# Fitting an antibody Fv to a mycobacterial ANTAR domain-containing protein

A surface that mixes charged side chains, histidines and an exposed aromatic ring poses an awkward chemical problem. A binder has to cover the nonpolar parts while finding partners for the polar groups it takes out of water. Here that surface was a largely helical site on an ANTAR domain-containing protein from Mycobacteriaceae, and the binder was an antibody Fv. Nothing was measured at the bench; all structures and effects on binding were computed.

Target sequence: MTALEDHGVRQYAEGVLVGLKRCTLDAASDEIARSSQRHHLDSQRVAQALVRLAQDIDPEADSNATAVARFEWGALLAGRH

Starting Fv: VH: EVQLQESGPSLVKPSQTLSLTCSVTGDSVIARFISWIRKFPGNKLEYMGYINEDGDTNYHPSLKSRISITRDTSKNQHYLQLSSVTTEDTATYYCANVPYLYWGEGTLVTVSA VL: DIVLTQSPATLSVTPGDSVSLSCRASQSIDDDLHWYQQKSHESPRLLIKYASESLSGIPSRFSGSGSGTDFTLSINSVETEDFGMYFCQQVDNEPYTFGGGTKLEIK

Co-folded model of the target and the binder:
């Protein structure tokens, strides 16, 4: 997270999940929160990693948040069904 | 390619401190968040604790008074110390990344007089 | 601590049989359960994440189901390489405890 926080990154991540899973916004929000809790990571960092992966931006392997997002959602993103 | 490898003495005497090293090669992201798990004779697995990306630790409550997990980020190495061991600490010790996709090969440590 | 009870402790089968392994949690863990396989002299291998989600490289004959407290790992048409130990792990609340294991062995 930079000093200039992206207040919308969580909402973008929720939108990604809604689009891929066709779930409610509440369900997407809960999924991100659960992932953050399970892996002891800040939810903004988890959300940012998901959004980066959804854009096919390959991270420079710079955080555990990227590894977590690949674990959580990598198959879903690869399938894009 | 990520590889995790445990190393350390295979025999430790009761009341001594068990010290193990986990070396991580390949993807440096994996090297930052490591858990330790052990398997007792009889195939029982026990989660021992972790050190996360920020260097914060969390330990199983039953081990909290005897366990220390540390790391040297310049070497991509993590260290497990378990003090005051007894024969009940005889087990195969594993390090694994979080999430638990990659596990080391495991190292058997026998605690015996 | 959340206790996971696996049953049966040992399951003897002939290759080709279909089997189900049970894991029961002492309290609800939603779908926060992983299944591992461990063969002799190998480290654990993640088979199923979050109760039912498949992983790349895992044969499709492995599937998981359940939520809350009752979970099942199913192996459709057991192959000879499937014999070994199977463990469940809950990842809902620390400490992330494991079940006692089910040994799958040849009859």
């Amino acid at each position: 997270m930079t000093a200039l926080e992206d207040h919308g990154v969580r909402q973008y991540a929720e939108g990604v999940l809604v689009g891929l899973k066709r779930c409610t916004l509440d369900a997407a929000s809960d999924e991100i929160a659960r992932s953050s809790q399970r892996h002891h990571l800040d939810s903004q960092r988890v959300a940012q990693a998901l959004v980066r992966l959804a854009q096919d931006i390959d991270p420079e392997a710079d955080s555990n948040a990227t590894a977590v997002a690949r674990f959580e959602w990598g198959a879903l993103l690869a399938g894009r069904h | 390619e990520v590889q995790l490898q445990e190393s350390g003495p295979s025999l430790v005497k009761p009341s001594q401190t068990l010290s193990l090293t986990c070396s991580v090669t390949g993807d440096s992201v994996i090297a930052r968040f490591i858990s330790w798990i052990r398997k007792f004779p009889g195939n029982k697995l026990e989660y021992m604790g972790y050190i996360n990306e920020d260097g914060d630790t969390n330990y199983h409550p039953s081990l909290k008074s005897r366990i220390s997990i540390t790391r040297d980020t310049s070497k991509n190495q993590h260290y497990l110390q378990l003090s005051s061991v007894t024969t009940e600490d005889t087990a195969t010790y594993y390090c694994a990344n979080v999430p638990y996709l990659y596990w080391g090969e495991g190292t058997l440590v026998t605690v015996s007089a | 601590d959340i206790v996971l009870t696996q049953s049966p402790a040992t399951l003897s089968v002939t290759p080709g049989d279909s089997v189900s392994l049970s894991c029961r949690a002492s309290q609800s863990i939603d779908d926060d359960l992983h299944w591992y396989q461990q063969k002799s002299h190998e480290s654990p291998r993640l088979l199923i994440k979050y109760a039912s989600e498949s992983l790349s490289g895992i044969p499709s004959r492995f599937s998981g189901s359940g939520s809350g407290t009752d979970f099942t790992l199913s192996i459709n048409s057991v192959e000879t390489e499937d014999f070994g130990m199977y463990f469940c792990q809950q990842v809902d609340n620390e400490p992330y405890t494991f079940g006692g294991g089910t040994k799958l062995e040849i009859k």

Numbering runs sequentially along each chain, with no antibody scheme applied. Binder residues are marked VH or VL, and unmarked residues belong to the target. Each design was made from the baseline, the best design up to that point, beginning with the starting Fv.

## VH Ile30 to Ser

VH Ile30, in CDR-H1, only grazed Ala67. When the serine variant was set against the baseline, its predicted binding was indistinguishable, and the substitution was dropped. Serine made no steady contact, and VH Pro99 lost its packing on His39. The isoleucine's bulk apparently contributed little.

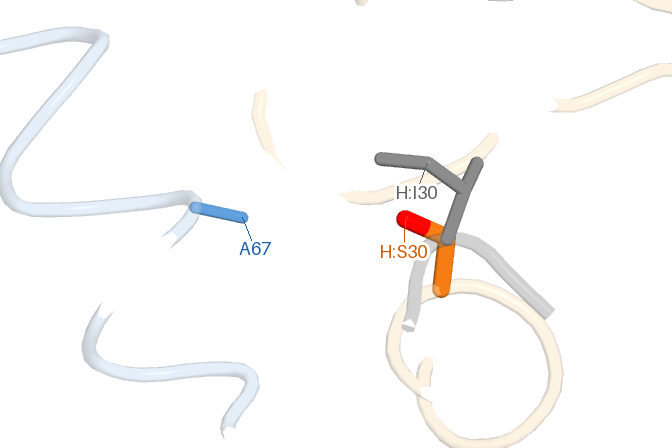
VH Ile30 to Ser beside Ala67, with the old side chain in gray, the new one in orange and target residues in blue. Only one of the repeated predictions is pictured each time, with dashes for its possible hydrogen bonds; the text counts only contacts that most of the models share.

## VL Lys49 to Met and VL Glu53 to Ser

The framework residue VL Lys49 lay against Phe71 and hydrogen-bonded to the backbone of Phe71 and Glu72, while VL Glu53, in CDR-L2, brushed Glu72. With methionine and serine in their places, the complex was predicted to be far looser, and the baseline stood. The variant could not be placed reliably on the target. Methionine lacks the ammonium group that donated those hydrogen bonds, a plausible cause, although neither substitution was tried alone.

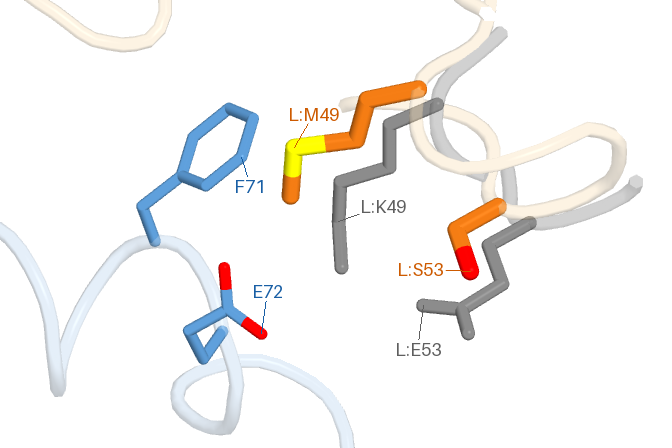
VL Lys49 to Met and VL Glu53 to Ser near Phe71 and Glu72, with the variant laid onto the baseline pose.

## VL Asp32 to Asn

VL Asp32, in CDR-L1, formed salt bridges with Arg34 and Arg38. Its neutral amide gave parity in predicted affinity and was not kept. Asparagine held just a hydrogen bond to Arg38, suggesting that the charge was dispensable, perhaps because the salt bridges barely repaid their cost in desolvation.

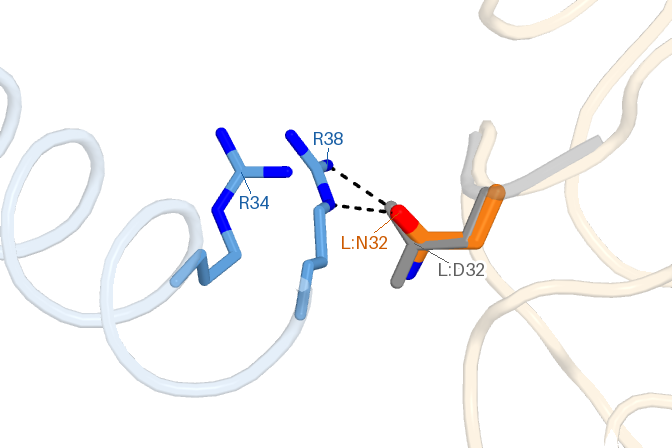
VL Asp32 to Asn with Arg34 and Arg38.

## VL Asp31 to Leu

The adjacent VL Asp31 also paired with Arg34. Replacing it with leucine did essentially nothing to computed binding, so the aspartate stayed. Leucine found no lasting partner, while elsewhere VH Glu53 picked up packing on Leu41. This salt bridge, too, seemed to be worth little by itself.

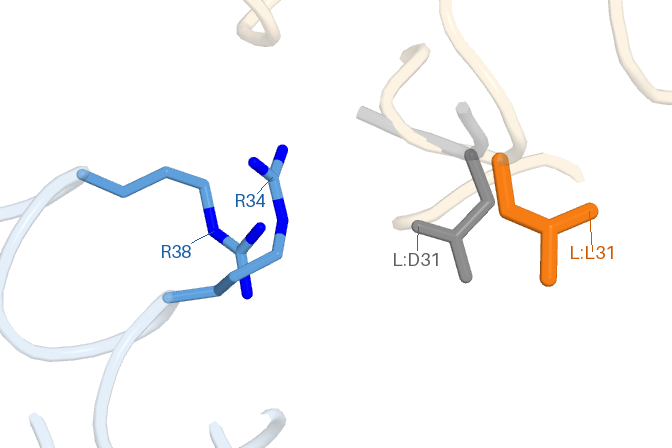
VL Asp31 to Leu with Arg34 and Arg38.

## VH Asp27 to Ser

VH Asp27, in CDR-H1, had no consistent contact with the target. According to the model, serine moved binding neither up nor down, and the baseline was unchanged. Serine made no contact either, so in this pose there was probably nothing to gain or lose.

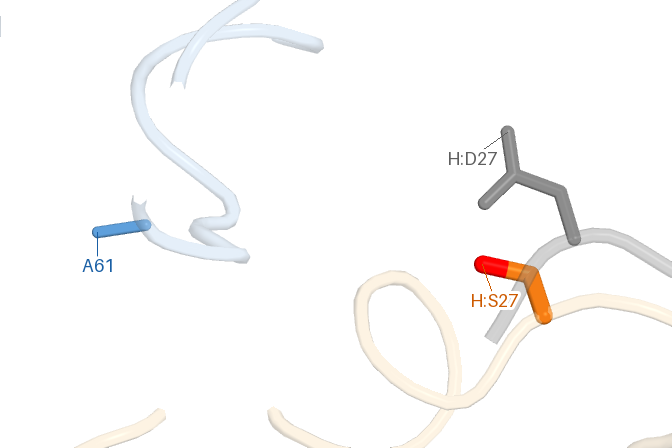
VH Asp27 to Ser, shown with Ala61.

## VL Glu94 to Gln

VL Glu94, in CDR-L3, rested against His40 and hydrogen-bonded to it. With glutamine in place, the binder matched the baseline in the prediction and did not replace it. Both interactions survived, and VH Pro99 added packing on Ala67. An amide apparently served the histidine as well as a carboxylate.

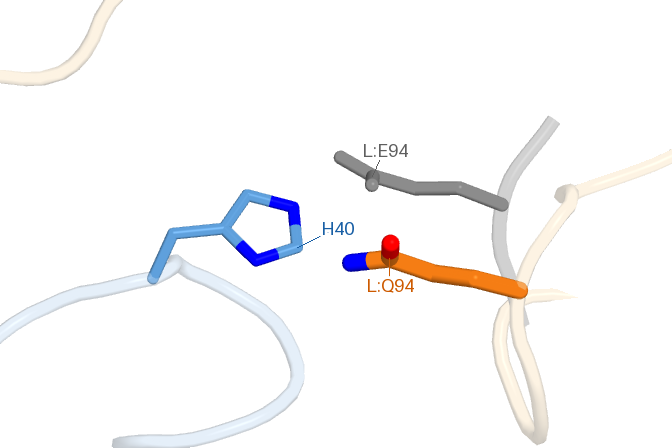
VL Glu94 to Gln beside His40.

## VH Ser28 to Asn and VL Asp32 to Asn

This design put asparagine at both VH Ser28, a CDR-H1 residue with no stable contact, and VL Asp32, the partner of Arg34 and Arg38. Compared with the baseline, its modelled binding was much the same, and it was set aside. VH Asn28 remained unengaged and VL Asn32 again hydrogen-bonded to Arg38, so the VH substitution seemed to add nothing.

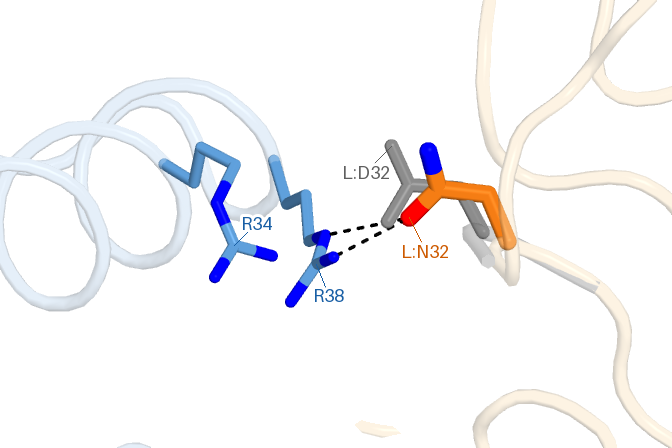
VL Asp32 to Asn in the paired design, with Arg34 and Arg38.

## VH Asp54 to Tyr and VL Lys49 to Leu

VH Asp54, in CDR-H2, made only glancing contact with Arg45, whereas VL Lys49 engaged Phe71 and the backbone of Glu72. The complex bearing tyrosine and leucine at these positions was expected to be far looser than the baseline's, and both were discarded. No dependable pose emerged. The bulky tyrosine may have contributed, but two designs replacing VL Lys49 with a nonpolar residue had now fared badly, which pointed toward its backbone hydrogen bonds.

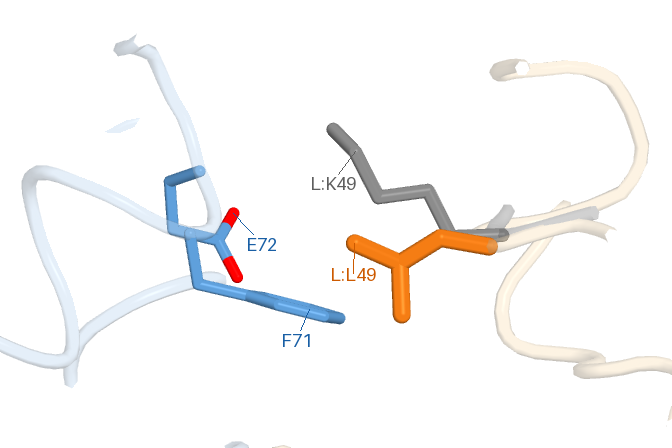
VL Lys49 to Leu near Phe71 and Glu72, with the variant laid onto the baseline pose.

## VH Val29 to Ala and VH Glu53 to Asp

VH Val29, in CDR-H1, sat against Asp62 and Ser63. VH Glu53, in CDR-H2, formed a salt bridge with Arg45, touched Asn64 and hydrogen-bonded to its backbone. Shortening both left predicted affinity level, and neither substitution was retained.

Alanine only skimmed Ser63 and Asn64. Aspartate kept the salt bridge, hydrogen-bonded to Asn64 and packed against Leu41, Arg45 and Asn64, while VH Val98 reached His39. However, the aspartate also lay near the like-charged Asp62, so gains and penalties may have cancelled.

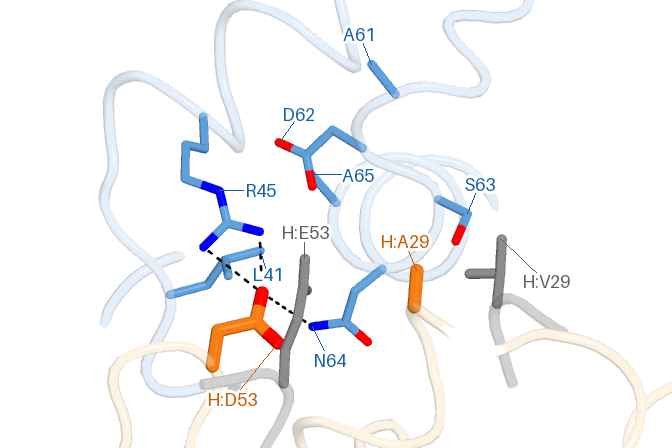
VH Val29 to Ala and VH Glu53 to Asp with Leu41, Arg45 and the stretch from Ala61 to Ala65.

## VL His34 to Phe and VL Tyr50 to Trp

VL His34, in CDR-L1, lightly touched Phe71. VL Tyr50, in CDR-L2, packed against Arg38, Phe71 and Glu72 and hydrogen-bonded to His39 and Glu72. The effect of enlarging both rings, to phenylalanine and tryptophan, was to reduce predicted binding, so the baseline remained. The pose was too uncertain to assign contacts. Crowding around Phe71 or the loss of polar groups could have been responsible, and neither substitution could be singled out.

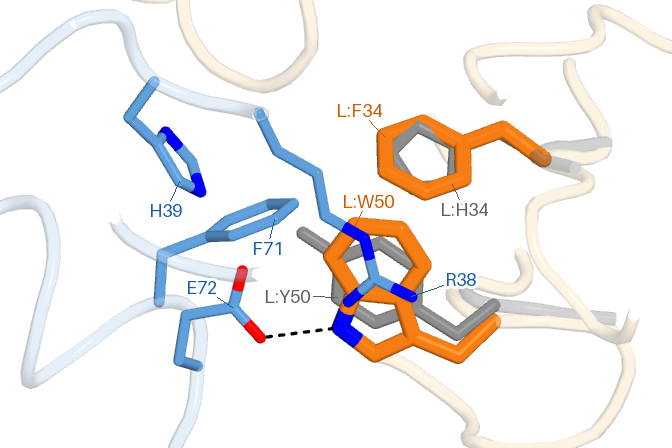
VL His34 to Phe and VL Tyr50 to Trp with Arg38, His39, Phe71 and Glu72.

## VH Ile30 to Leu

VH Ile30, at the fringe of Ala67, was next exchanged for its isomer. Modelled binding neither rose nor fell, and isoleucine was kept. Leucine touched Ala67 just as faintly, and the salt bridge from VH Glu53 to Arg45 disappeared. Together with the serine result, this suggested a position fairly indifferent to side-chain shape.

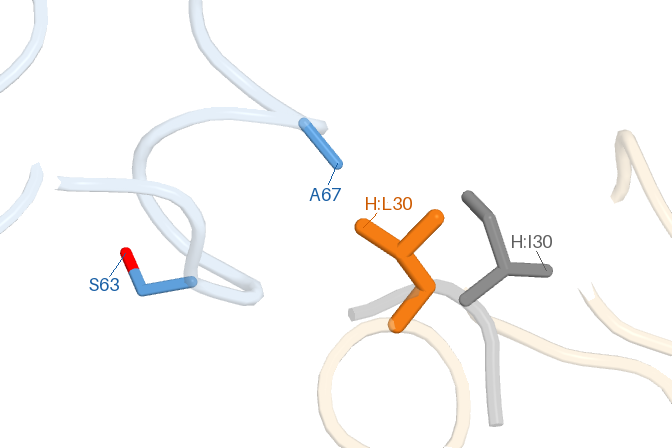
VH Ile30 to Leu with Ser63 and Ala67.

## VH Val29 to Ser and VL Tyr96 to Leu

VH Val29 leaned on Asp62 and Ser63, and VL Tyr96, in CDR-L3, hydrogen-bonded to His40 and the backbone of Arg38. Carrying serine and leucine instead, the binder was predicted to perform about as well as the baseline, which stayed in place. Serine merely brushed Ser63 and Asn64, and leucine had no persistent contact. The contacts did not explain why these losses cost so little.

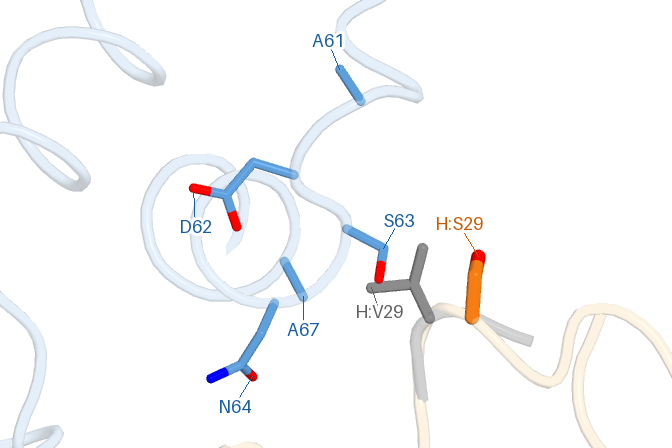
VH Val29 to Ser with Ala61, Asp62, Ser63, Asn64 and Ala67.

## VL Tyr50 to His and VL Tyr96 to Phe

Histidine replaced VL Tyr50, which contacted Arg38, His39, Phe71 and Glu72, and phenylalanine replaced VL Tyr96, which hydrogen-bonded to Arg38 and His40. Set against the baseline, the variant showed no clear difference in computed binding and was not adopted.

VL His50 packed against and hydrogen-bonded to Arg38 and Glu72, while VL Phe96 lay on Arg38 and His40. Elsewhere, VH Phe33 reached Leu41, VH Val98 gained a backbone hydrogen bond with Asn64, VH Pro99 traded His39 for Ala67, and VH Tyr50 lost its bond to His40. A smaller polar ring thus seemed acceptable at VL position 50, at least in this pairing.

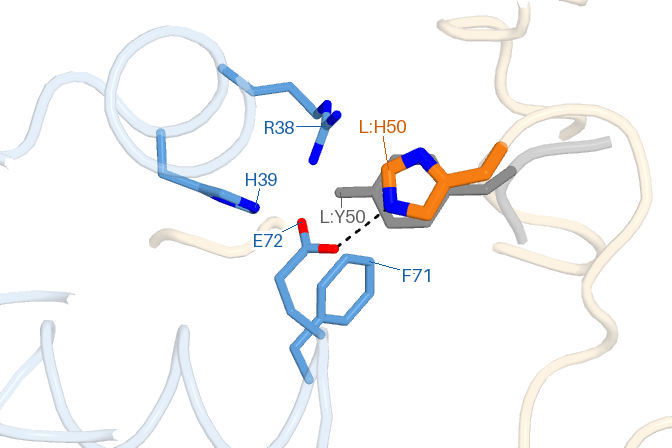
VL Tyr50 to His with Arg38, His39, Phe71 and Glu72.

## VH Val29 to Ala

VH Val29, the contact for Asp62 and Ser63, was now trimmed to alanine alone. The predicted complex was about as tight as the baseline's, so valine stayed. Alanine still reached both residues, VH Val98 gained a backbone hydrogen bond with Asn64, and VH Glu53 lost its salt bridge to Arg45. Valine's branching appeared unnecessary in this pose.

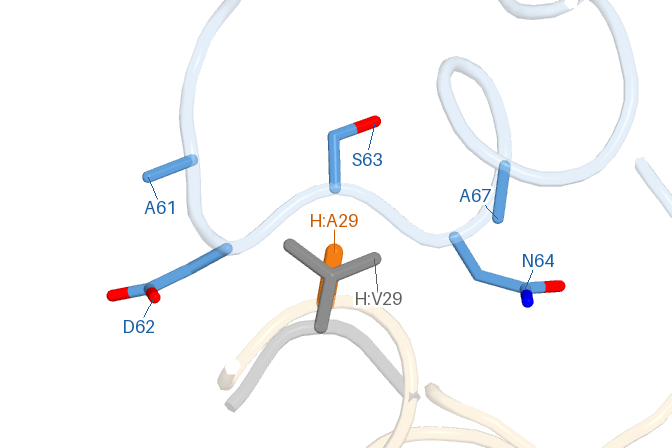
VH Val29 to Ala with Ala61, Asp62, Ser63, Asn64 and Ala67.

## VH Phe33 to Gln

VH Phe33, in CDR-H1, pressed its ring against three polar residues, His39, His40 and Asn64. Glutamine brought a gain in predicted affinity, and this design became the baseline.

VH Gln33 kept the packing on Asn64 and hydrogen-bonded to the backbone of His39. Around it, VH Asn52 gained a hydrogen bond to the backbone of His40, VH Val98 met His39, and VH Glu53 moved its packing from Asn64 to Leu41. A flexible amide probably suited this patch because it could satisfy polar groups that a phenyl ring could only cover.

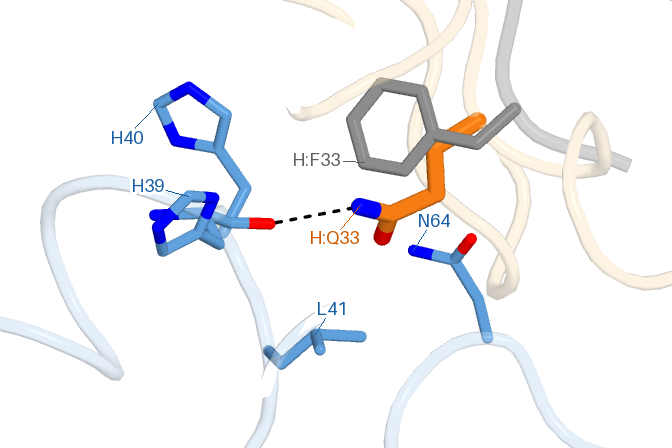
VH Phe33 to Gln with His39, His40, Leu41 and Asn64.

## VH Ala31 to Gly and VH Asn52 to Leu

In the baseline carrying VH Gln33, VH Ala31 of CDR-H1 had no steady contact, and VH Asn52 of CDR-H2 hydrogen-bonded to the backbone of His40. Introducing glycine and leucine improved predicted binding greatly, and both substitutions were kept.

Glycine made no lasting contact and leucine only grazed Asn64, but the Fv shifted on the target. VH Asp27 formed a salt bridge with Arg70, VH Ser28 hydrogen-bonded to Glu60, and VH Val29 left Asp62 and gained Pro59. The hydrogen bonds from VH Gln33 to His39 and from VH Tyr50 to His40 were lost. Glycine may have loosened CDR-H1, or removing the asparagine may have released a tether to His40. The benefit likely came through the new pose, and neither substitution could be credited alone.

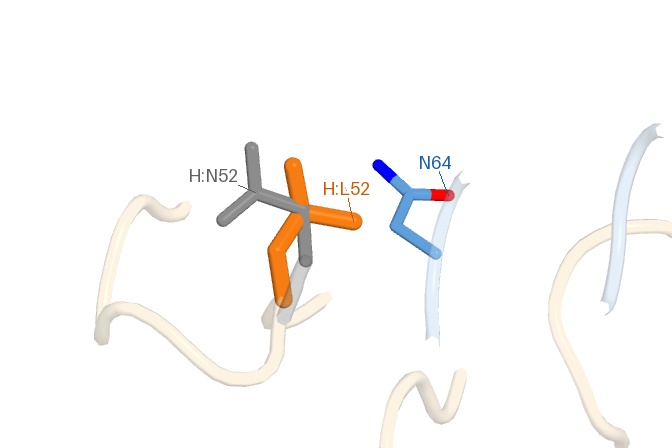
VH Asn52 to Leu near Asn64, with the earlier binder laid onto the variant's pose.

## The Fv with VH Ala31 to Gly, Phe33 to Gln and Asn52 to Leu

This last design was the best overall, with three substitutions in VH and none in VL. It was predicted to bind far better than the starting Fv, although confidence in its modelled interface was only moderate.

Final Fv: VH: EVQLQESGPSLVKPSQTLSLTCSVTGDSVIGRQISWIRKFPGNKLEYMGYILEDGDTNYHPSLKSRISITRDTSKNQHYLQLSSVTTEDTATYYCANVPYLYWGEGTLVTVSA VL: DIVLTQSPATLSVTPGDSVSLSCRASQSIDDDLHWYQQKSHESPRLLIKYASESLSGIPSRFSGSGSGTDFTLSINSVETEDFGMYFCQQVDNEPYTFGGGTKLEIK

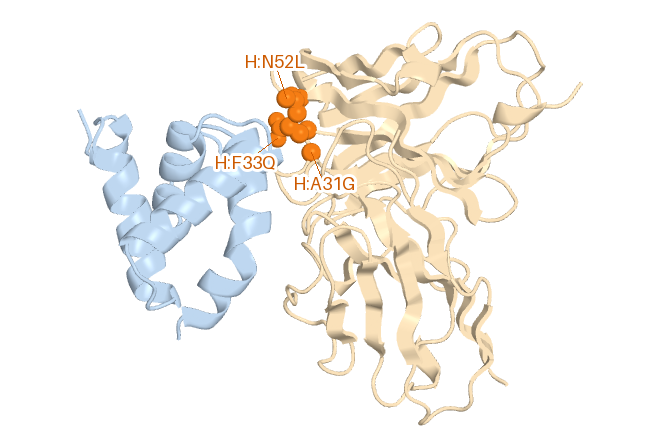
The whole final complex, with the target in pale blue, the binder in pale orange and side chains that differ from the start as orange spheres.

## What the predictions favored at this site

The predictions favored keeping Phe71 enclosed. In the final model it was surrounded by VH Pro99 and VH Leu101 together with VL His34, VL Leu46, VL Lys49 and VL Tyr50. Lysine seemed to suit VL position 49 by offering both an aliphatic stem for the ring and a donor for the nearby backbone. VL position 50 accommodated a modest ring able to hydrogen-bond, either tyrosine or histidine. The changes to avoid were nonpolar replacements for VL Lys49 and joint enlargement of VL positions 34 and 50, though both warnings rested on paired substitutions.

In VH, the predictions favored an amide over a phenyl ring at position 33, and then glycine at 31 together with leucine at 52. That combination set CDR-H1 along the target's loop and adjoining helix. VH Asp27 paired with Arg70, VH Ser28 and VH Arg32 engaged Glu60, and VH Val29 packed against Pro59, Glu60, Ser63 and Thr66. VH Gln33 and, from CDR-H2, VH Glu53 both hydrogen-bonded to Ser63.

VL Asp31 and VL Asp32 complemented Arg34 and Arg38, but either charge could be removed singly with little predicted effect, and VL positions 94 and 96 and VH positions 27 to 30 also accepted the substitutions tried. Those tolerances were all found before the pose shifted. VH Asp27 and VH Ser28 were idle at first and engaged at the end, so their earlier freedom could not be assumed to hold in the final pose.